The target was the N-terminal MTTase domain of tRNA-2-methylthio-N(6)-dimethylallyladenosine synthase from Pelodictyon phaeoclathratiforme. The binding site spanned helices, a strand and adjoining loops, and mixed nonpolar side chains with acidic ones.

Target sequence: NTFYIHTFGCQMNQADSATITSLLQQAGYVAAESEDRAGIILLNTCAVRENAVDRIEHYLQHLQGLKKRDKRLIVGILGCIPQHQREEMFATSPAIDLLAGPDTYRTLPQLIEQARS

Starting minibinder, 71 residues: SSDLQEKYFLMNKLKKRVKDEAKDSLSKKQIARASKIVFDIFMPQSLEEFKKMFEEEADEIIKNAIEEAKQ

The predicted pose of the binder on its target:
């Protein structure tokens, strides 16, 4: 139950990542030092700029490669990009296994277990 | 909001079902196509209609989407 948070954007997104880390650690998950050592990779998308969607999509391509090597890898998209973009990314990207909104981080353990089952 | 949480729980379940039902018969590209077909049907619906459709029609919608994605 190791996780890695990839944070897009500014200093305020890093504060959200610290909150998510604390919540997951309280639920018994362990933070990984790198994406290569994580069974769960979470994309924190708060503070999106005009070109951040492209960066997210390029990173998703990278994660597809990691998933070929580790078929148990769980990838989640979190955060604050506009709802329709977040939902569309989730619906169409083969790399993404779970979707959570910006004020629903307490549900992450439930969503992770759902994606694994 | 609580409606968004409920919608996302169902969306997460729906995507998982498509992947699980397709994994032995479709490529990764085809699974992505099937997922898009399914979500194009579900996403315009209100939460109430989404829930009803999920309970009553999801099996047939997913089956049809998998067959369509093979093309």
């Amino acid at each position: 139950n190791t996780f890695y948070i990839h944070t897009f954007g500014c200093q305020m997104n890093q504060a959200d990542s610290a909150t998510i880390t604390s919540l997951l650690q309280q639920a018994g998950y362990v933070a990984a030092e790198s994406e290569d050592r994580a069974g769960i990779i979470l994309l924190n998308t708060c503070a999106v700029r005009e070109n951040a969607v492209d960066r997210i999509e390029h990173y998703l391509q990278h994660l597809q490669g990691l998933k070929k090597r580790d078929k148990r890898l769980i990838v989640g998209i979190l955060g604050c990009i506009p709802q329709h973009q977040r939902e569309e990314m989730f619906a169409t990207s083969p790399a993404i296994d779970l979707l959570a909104g910006p004020d629903t981080y307490r549900t992450l353990p439930q969503l992770i277990e759902q994606a694994r089952s | 909001s609580s409606d968004l949480q409920e919608k996302y729980f169902l969306m997460n379940k729906l995507k998982k079902r498509v992947k699980d039902e397709a994994k032995d018969s479709l490529s990764k590209k085809q699974i992505a196509r099937a997922s898009k077909i399914v979500f194009d049907i579900f996403m315009p619906q209100s939460l109430e209609e989404f829930k009803k459709m999920f309970e009553e029609e999801a099996d047939e919608i997913i089956k049809n989407a998998i067959e369509e994605a093979k093309q």

All structures and binding changes described here were computed with a predictive model, and none was measured experimentally.

The starting binder met the target with two of its three helices. On helix 1, Tyr8 lay against target Arg86, Glu87 and Leu99, Met11 against target Glu87, Phe90 and Leu99, and Lys15 hydrogen-bonded to the target backbone at Phe90, Ser93 and Ile96. On helix 2, Phe39 covered target Phe90 and Ala91. Each variant carried mutations in the binder and was compared with the running best from which it was made, initially this starting design.

Variant 1 combined Lys13Gly and Ala32Ile, and its predicted binding was far weaker. Lys13 on helix 1 had touched target Gln114, and Ala32 on helix 2 had rested on target Pro94, but the variant could not be placed reliably. Glycine may have destabilized its helix, or isoleucine may have crowded the target loop; the two effects were not separated.

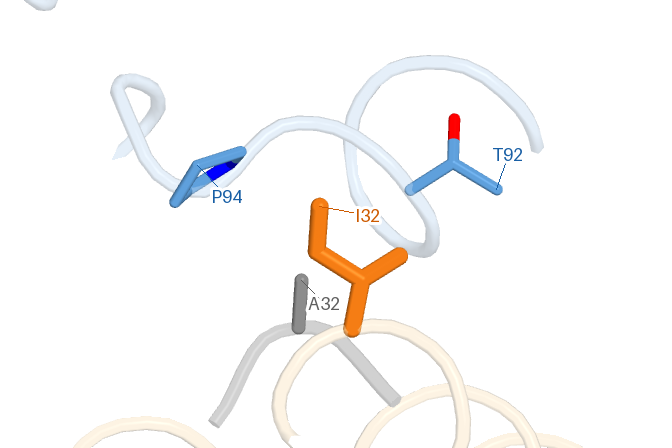
Ala32Ile beside target Thr92 and Pro94, with the old side chain in gray, the new one in orange and target residues in blue. In every panel, a dashed line is a polar contact in that particular model; only those that persist from model to model count as bonds in the text.

Variant 2, Lys19Leu with Phe54Tyr, outperformed the starting design in silico. Lys19 on helix 1 had formed a salt bridge with target Asp97 but sat near the like charge of target Lys67, whereas leucine lay against target Pro94. Position 54 on helix 3 had no stable target contact in either form. Elsewhere, binder Ile31 reached target Pro94 and binder Lys36 paired with target Glu88, while the losses included binder Lys7's salt bridge to target Glu87. Exchanging repulsion for a nonpolar contact plausibly helped, although neither mutation was tested alone. Both were carried forward.

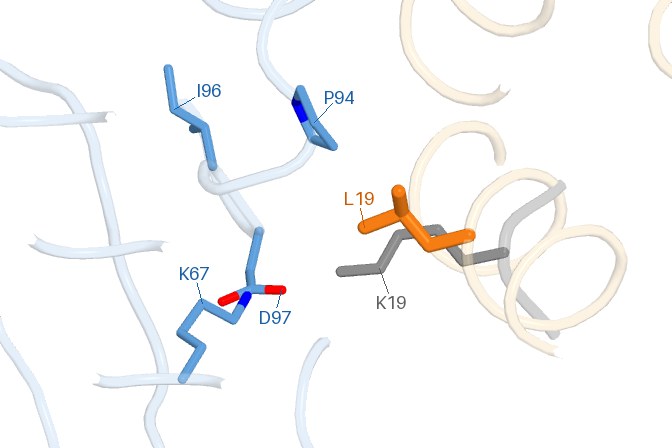
Lys19Leu with target Lys67, Pro94, Ile96 and Asp97.

In variant 3, Leu4Met decreased predicted affinity. Leu4, near the start of helix 1, had packed against target Gln83, which methionine only grazed. Binder Asn12 gained a contact with target Leu99, and binder Lys13 lost its contact with target Gln114. The more flexible methionine may have settled less well at this edge of the site.

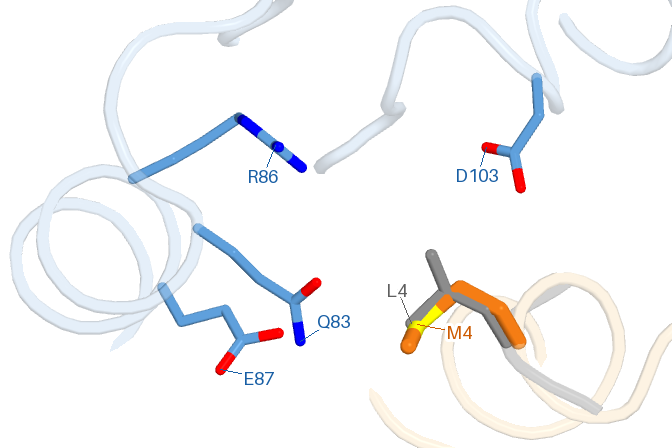
Leu4Met with target Gln83, Arg86, Glu87 and Asp103.

Variant 4 carried Ser46Pro and was superior by the score. Neither residue at this loop position made a lasting target contact, yet the binder shifted on the target. Binder Tyr8 and Asn12 came against target Phe90, and binder Gln5 moved from target Thr104 to Leu111, while Tyr8 gave up target Arg86 and Ala100. Proline restricts the backbone and may have acted indirectly by stiffening the loop. This variant became the running best.

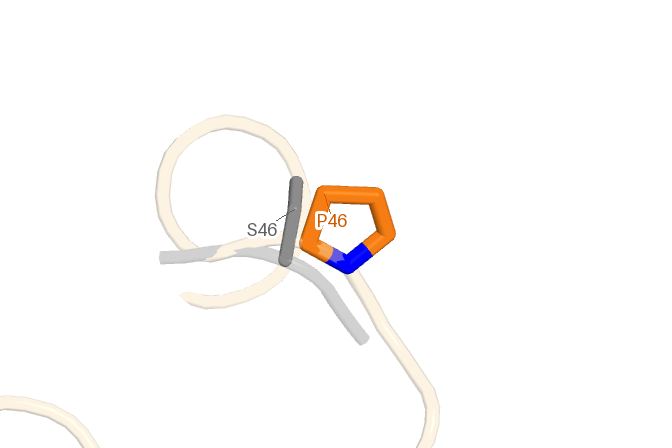
Ser46Pro, with the old binder laid onto the new pose and no target residue near enough to draw.

With Leu4Gln, variant 5 underperformed in silico. Leu4 by now only brushed target Gln83, and glutamine made an equally marginal contact with target Glu87. These contacts did little to explain the result, although both replacements at this position had fared worse than leucine.

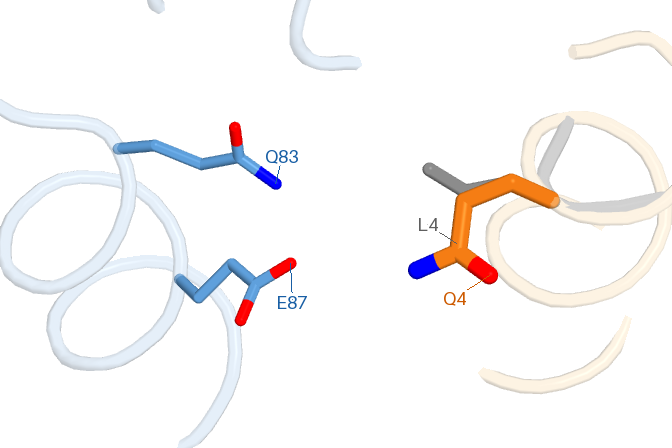
Leu4Gln near target Gln83 and Glu87.

Variant 6 introduced Lys15Phe, and predicted affinity decreased sharply. Lys15 on helix 1 had leaned on target Phe90 and hydrogen-bonded to the target backbone at Phe90, Ser93 and Ile96. With phenylalanine, no dependable binding arrangement emerged. A lysine ammonium group can donate to several carbonyl oxygens at once, which a phenyl ring cannot, so the mutation probably removed an anchor.

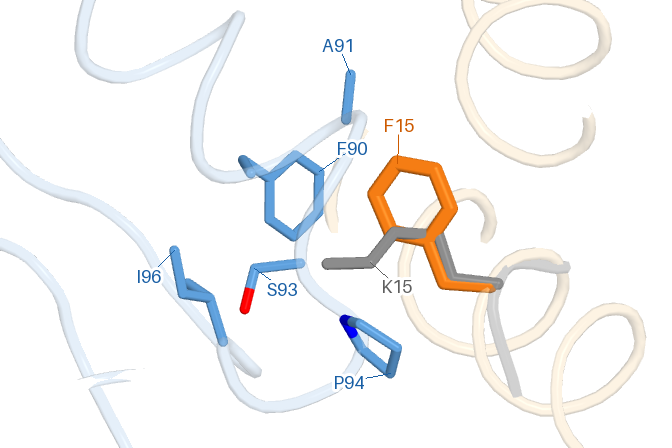
Lys15Phe laid onto the earlier design's pose, with target Phe90, Ser93, Pro94 and Ile96.

Variant 7 paired Phe9Met with Lys36Arg and was inferior by the score. Methionine on helix 1 still touched target Gln114. Arginine on helix 2 kept the salt bridge to target Glu88 and the contact with target Thr92, but lacked lysine's additional packing against Glu88. So small a difference did not reveal which mutation was responsible.

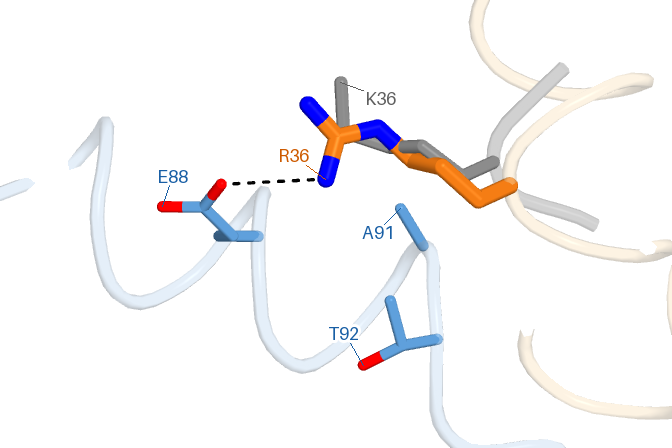
Lys36Arg with target Glu88, Ala91 and Thr92.

For variant 8, Ser35Arg with Asp59Glu, predicted binding was much weaker. Ser35 on helix 2 had just reached target Ala91, while Asp59 on helix 3 had no persistent target contact. The variant's position on the target was uncertain. A long, charged arginine may not have fitted where serine had, though a contribution from Asp59Glu could not be excluded.

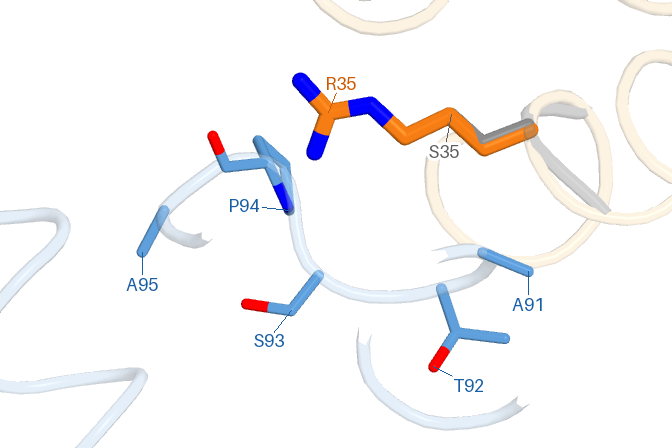
Ser35Arg laid onto the earlier design's pose, beside target Ala91 through Ala95.

Variant 9, Glu57Lys, underperformed the running best in silico. Neither side chain at this helix 3 position engaged the target consistently, so the contacts offered no explanation. Reversing the charge might have altered electrostatics within the binder or at longer range.

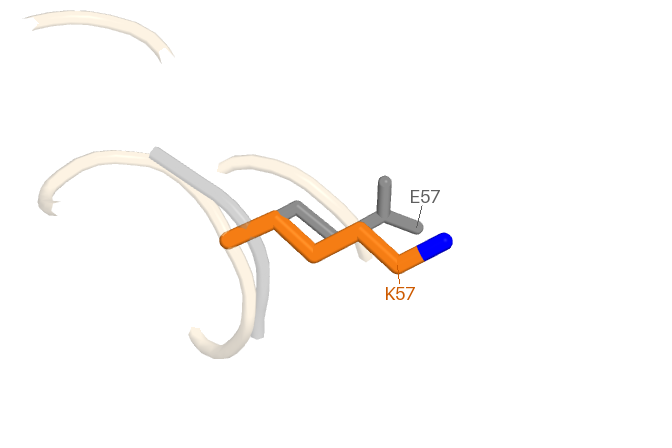
Glu57Lys, with no target residue close enough to be shown.

Ala32Gln, in variant 10, decreased predicted affinity. Both alanine and glutamine lay against target Thr92, so the longer polar side chain found no new partner. A preference for a small residue here would also fit variant 1, although isoleucine had not been tested alone.

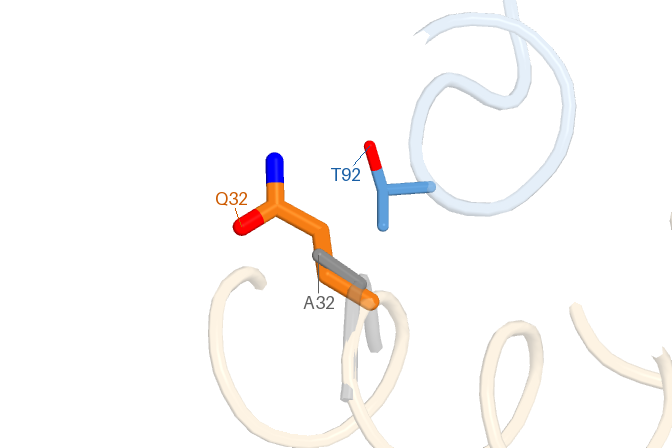
Ala32Gln beside target Thr92.

Variant 11 carried Asn12Glu and was far inferior by the score. Asn12 on helix 1 had nestled against target Phe90 and Asp97 and hydrogen-bonded to the latter. The glutamate variant gave no convincing complex. A likely cause was the replacement of a neutral hydrogen-bond donor with a negative charge next to the target's carboxylate.

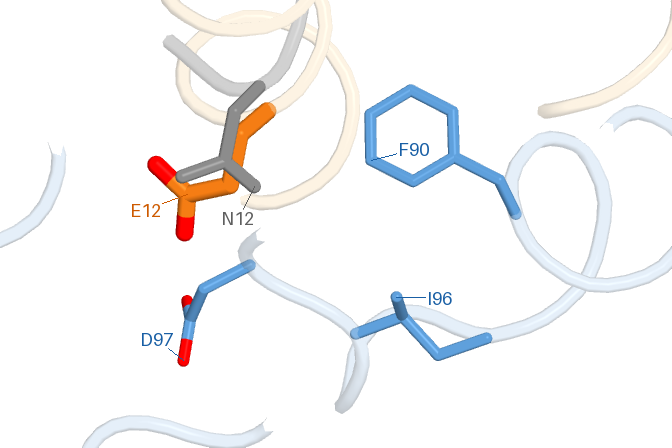
Asn12Glu with target Phe90, Ile96 and Asp97.

Variant 12 combined Tyr8Phe and Phe39Trp, and it underperformed greatly in silico. Lacking the hydroxyl, binder residue 8 still touched target Glu87 and Leu99 but lost its hydrogen bond to Glu87 and its contact with target Phe90. Tryptophan covered target Glu87, Phe90 and Ala91, as Phe39 had. The lost contacts pointed toward position 8, but the bulk of tryptophan could also have mattered.

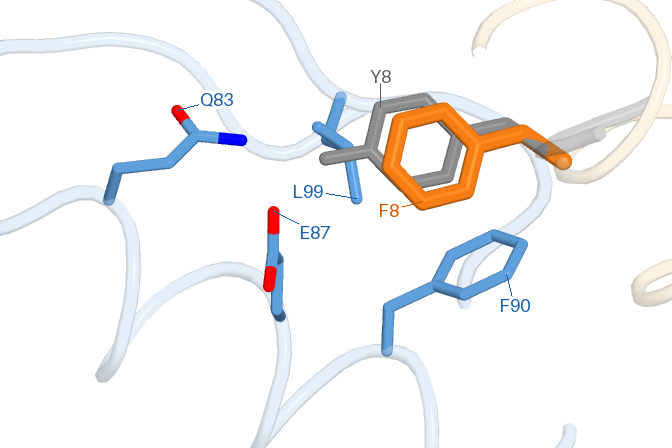
Tyr8Phe with target Gln83, Glu87, Phe90 and Leu99.

In variant 13, Phe39Ile alone made predicted binding far weaker. Isoleucine retained target Phe90 and Ala91 but no longer reached Glu87. Binder Tyr8 and Asn12 also came away from target Phe90, and binder Lys16 lost a salt bridge to target Asp97. The phenyl ring on helix 2 thus seemed to help seat helix 1 in a way that the shorter, branched side chain could not.

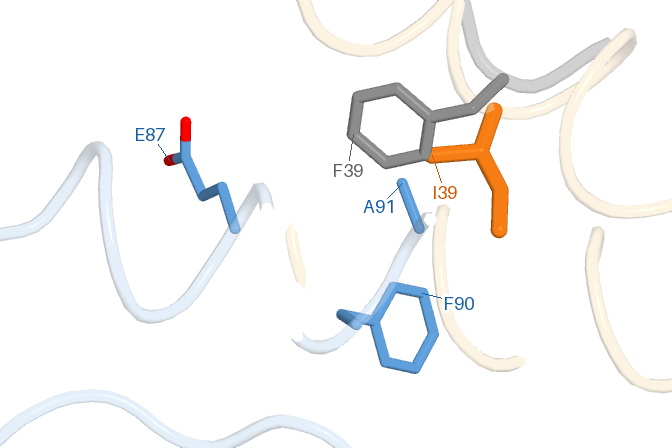
Phe39Ile with target Glu87, Phe90 and Ala91.

Variant 14, Gln5Arg with Leu19His, showed a large decrease in predicted affinity. Both helix 1 positions kept their partners, target Leu111 and Pro94 respectively. Histidine even added a hydrogen bond to target Gln64, and binder Lys15 gained a contact with target Ala91. The contacts therefore did not account for the decrease, though charged or polar groups may have suited those nonpolar partners poorly.

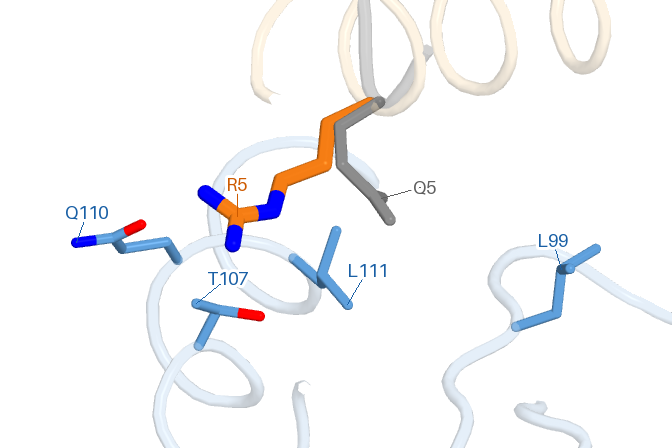
Gln5Arg with target Leu99, Thr107, Gln110 and Leu111.

Tyr8Asn and Phe39Ile together made variant 15 markedly inferior by the score. Both original rings had contacted target Glu87 and Phe90, with Tyr8 also reaching target Leu99, and without them the binder had no well-defined placement. Because Phe39Ile was already very damaging alone, the cost of asparagine could not be judged separately.

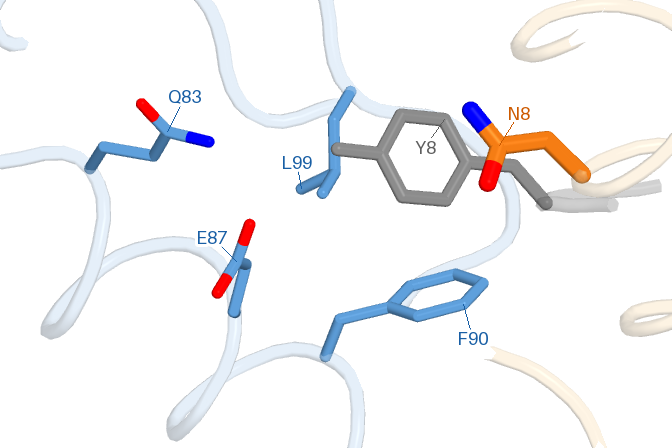
Tyr8Asn laid onto the earlier design's pose, with target Gln83, Glu87, Phe90 and Leu99.

Variant 16 introduced Asn12Asp, and predicted binding was weaker. Aspartate stayed against target Phe90 and Asp97, but the hydrogen bond to Asp97 gave way to a close approach of like charges. Since aspartate nearly matches asparagine in shape, this supported repulsion as a problem for both acidic replacements, with glutamate's extra length perhaps adding to its larger penalty.

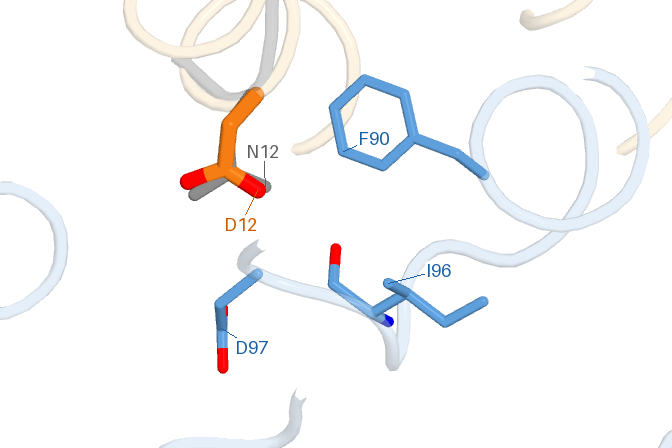
Asn12Asp with target Phe90, Ile96 and Asp97.

Variant 17, Gln5Phe with Leu19Tyr, underperformed by a wide margin in silico. The new rings met target Leu111 and Pro94 respectively, just as the old side chains had, leaving the outcome unexplained by contacts. Here and in variant 14, larger residues may have fitted poorly at one or both positions.

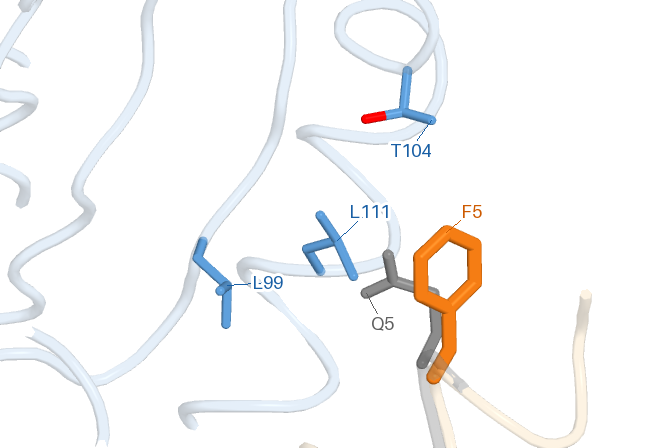
Gln5Phe with target Leu99, Thr104 and Leu111.

In variant 18, Met11Phe increased predicted affinity. Met11 on helix 1 had touched only target Phe90 in the running best, whereas phenylalanine covered both Phe90 and Ala91. Binder Gln5 gained a hydrogen bond to the backbone of target Leu99, and binder Lys15 moved its packing from target Phe90 to Ser93 and Pro94 while keeping its hydrogen bonds. The broad, rigid ring probably filled this nonpolar patch more fully. The mutation was retained.

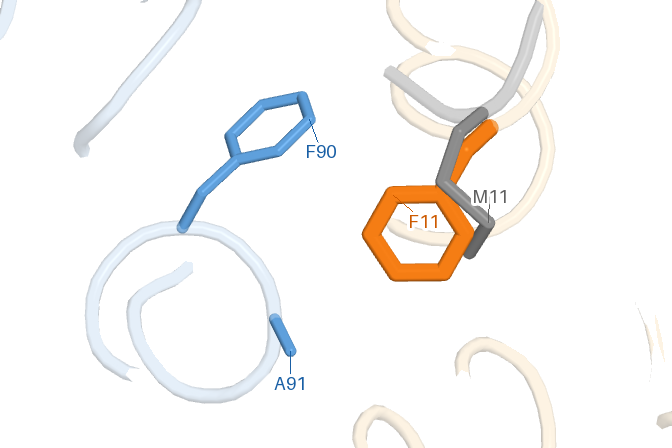
Met11Phe with target Phe90 and Ala91.

Variant 18 was the best design overall. It carried Met11Phe, Lys19Leu, Ser46Pro and Phe54Tyr, its interface was modelled with confidence, and its predicted binding was far stronger than that of the starting design.

Final sequence: SSDLQEKYFLFNKLKKRVLDEAKDSLSKKQIARASKIVFDIFMPQPLEEFKKMYEEEADEIIKNAIEEAKQ

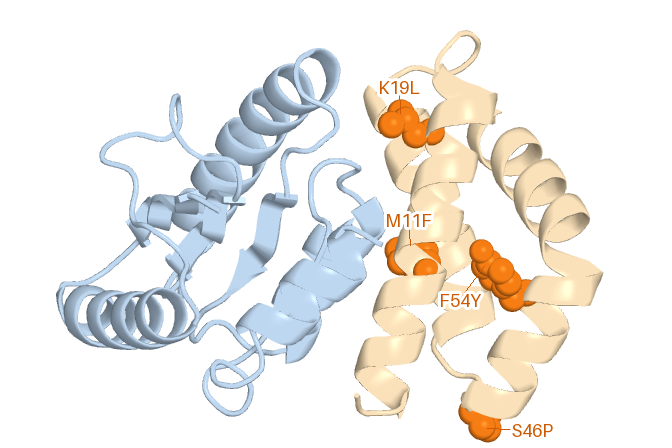
The whole final complex, with the target in pale blue, the binder in pale orange and side chains that differ from the start as orange spheres.

Taken together, the predictions favored aromatic binder residues around target Glu87, Phe90 and Ala91: phenylalanine at positions 11 and 39 and, on evidence from paired mutations only, tyrosine at position 8 with its hydroxyl bonded to Glu87. Beside these they favored two hydrogen-bond donors, Lys15 for the target backbone and neutral Asn12 for target Asp97. At the margins, the preferred binder had Leu4, a small Ala32 and, less certainly, Leu19 on target Pro94, Gln5 near target Leu99 and Leu111, and Lys36 paired with target Glu88. Away from the interface, proline was favored over serine at binder position 46, and glutamate over lysine at 57. The predictions disfavored an acid at binder position 12, phenylalanine in place of Lys15 and isoleucine in place of Phe39, while paired mutations also suggested caution with bulkier residues at positions 5, 19, 35 and 39.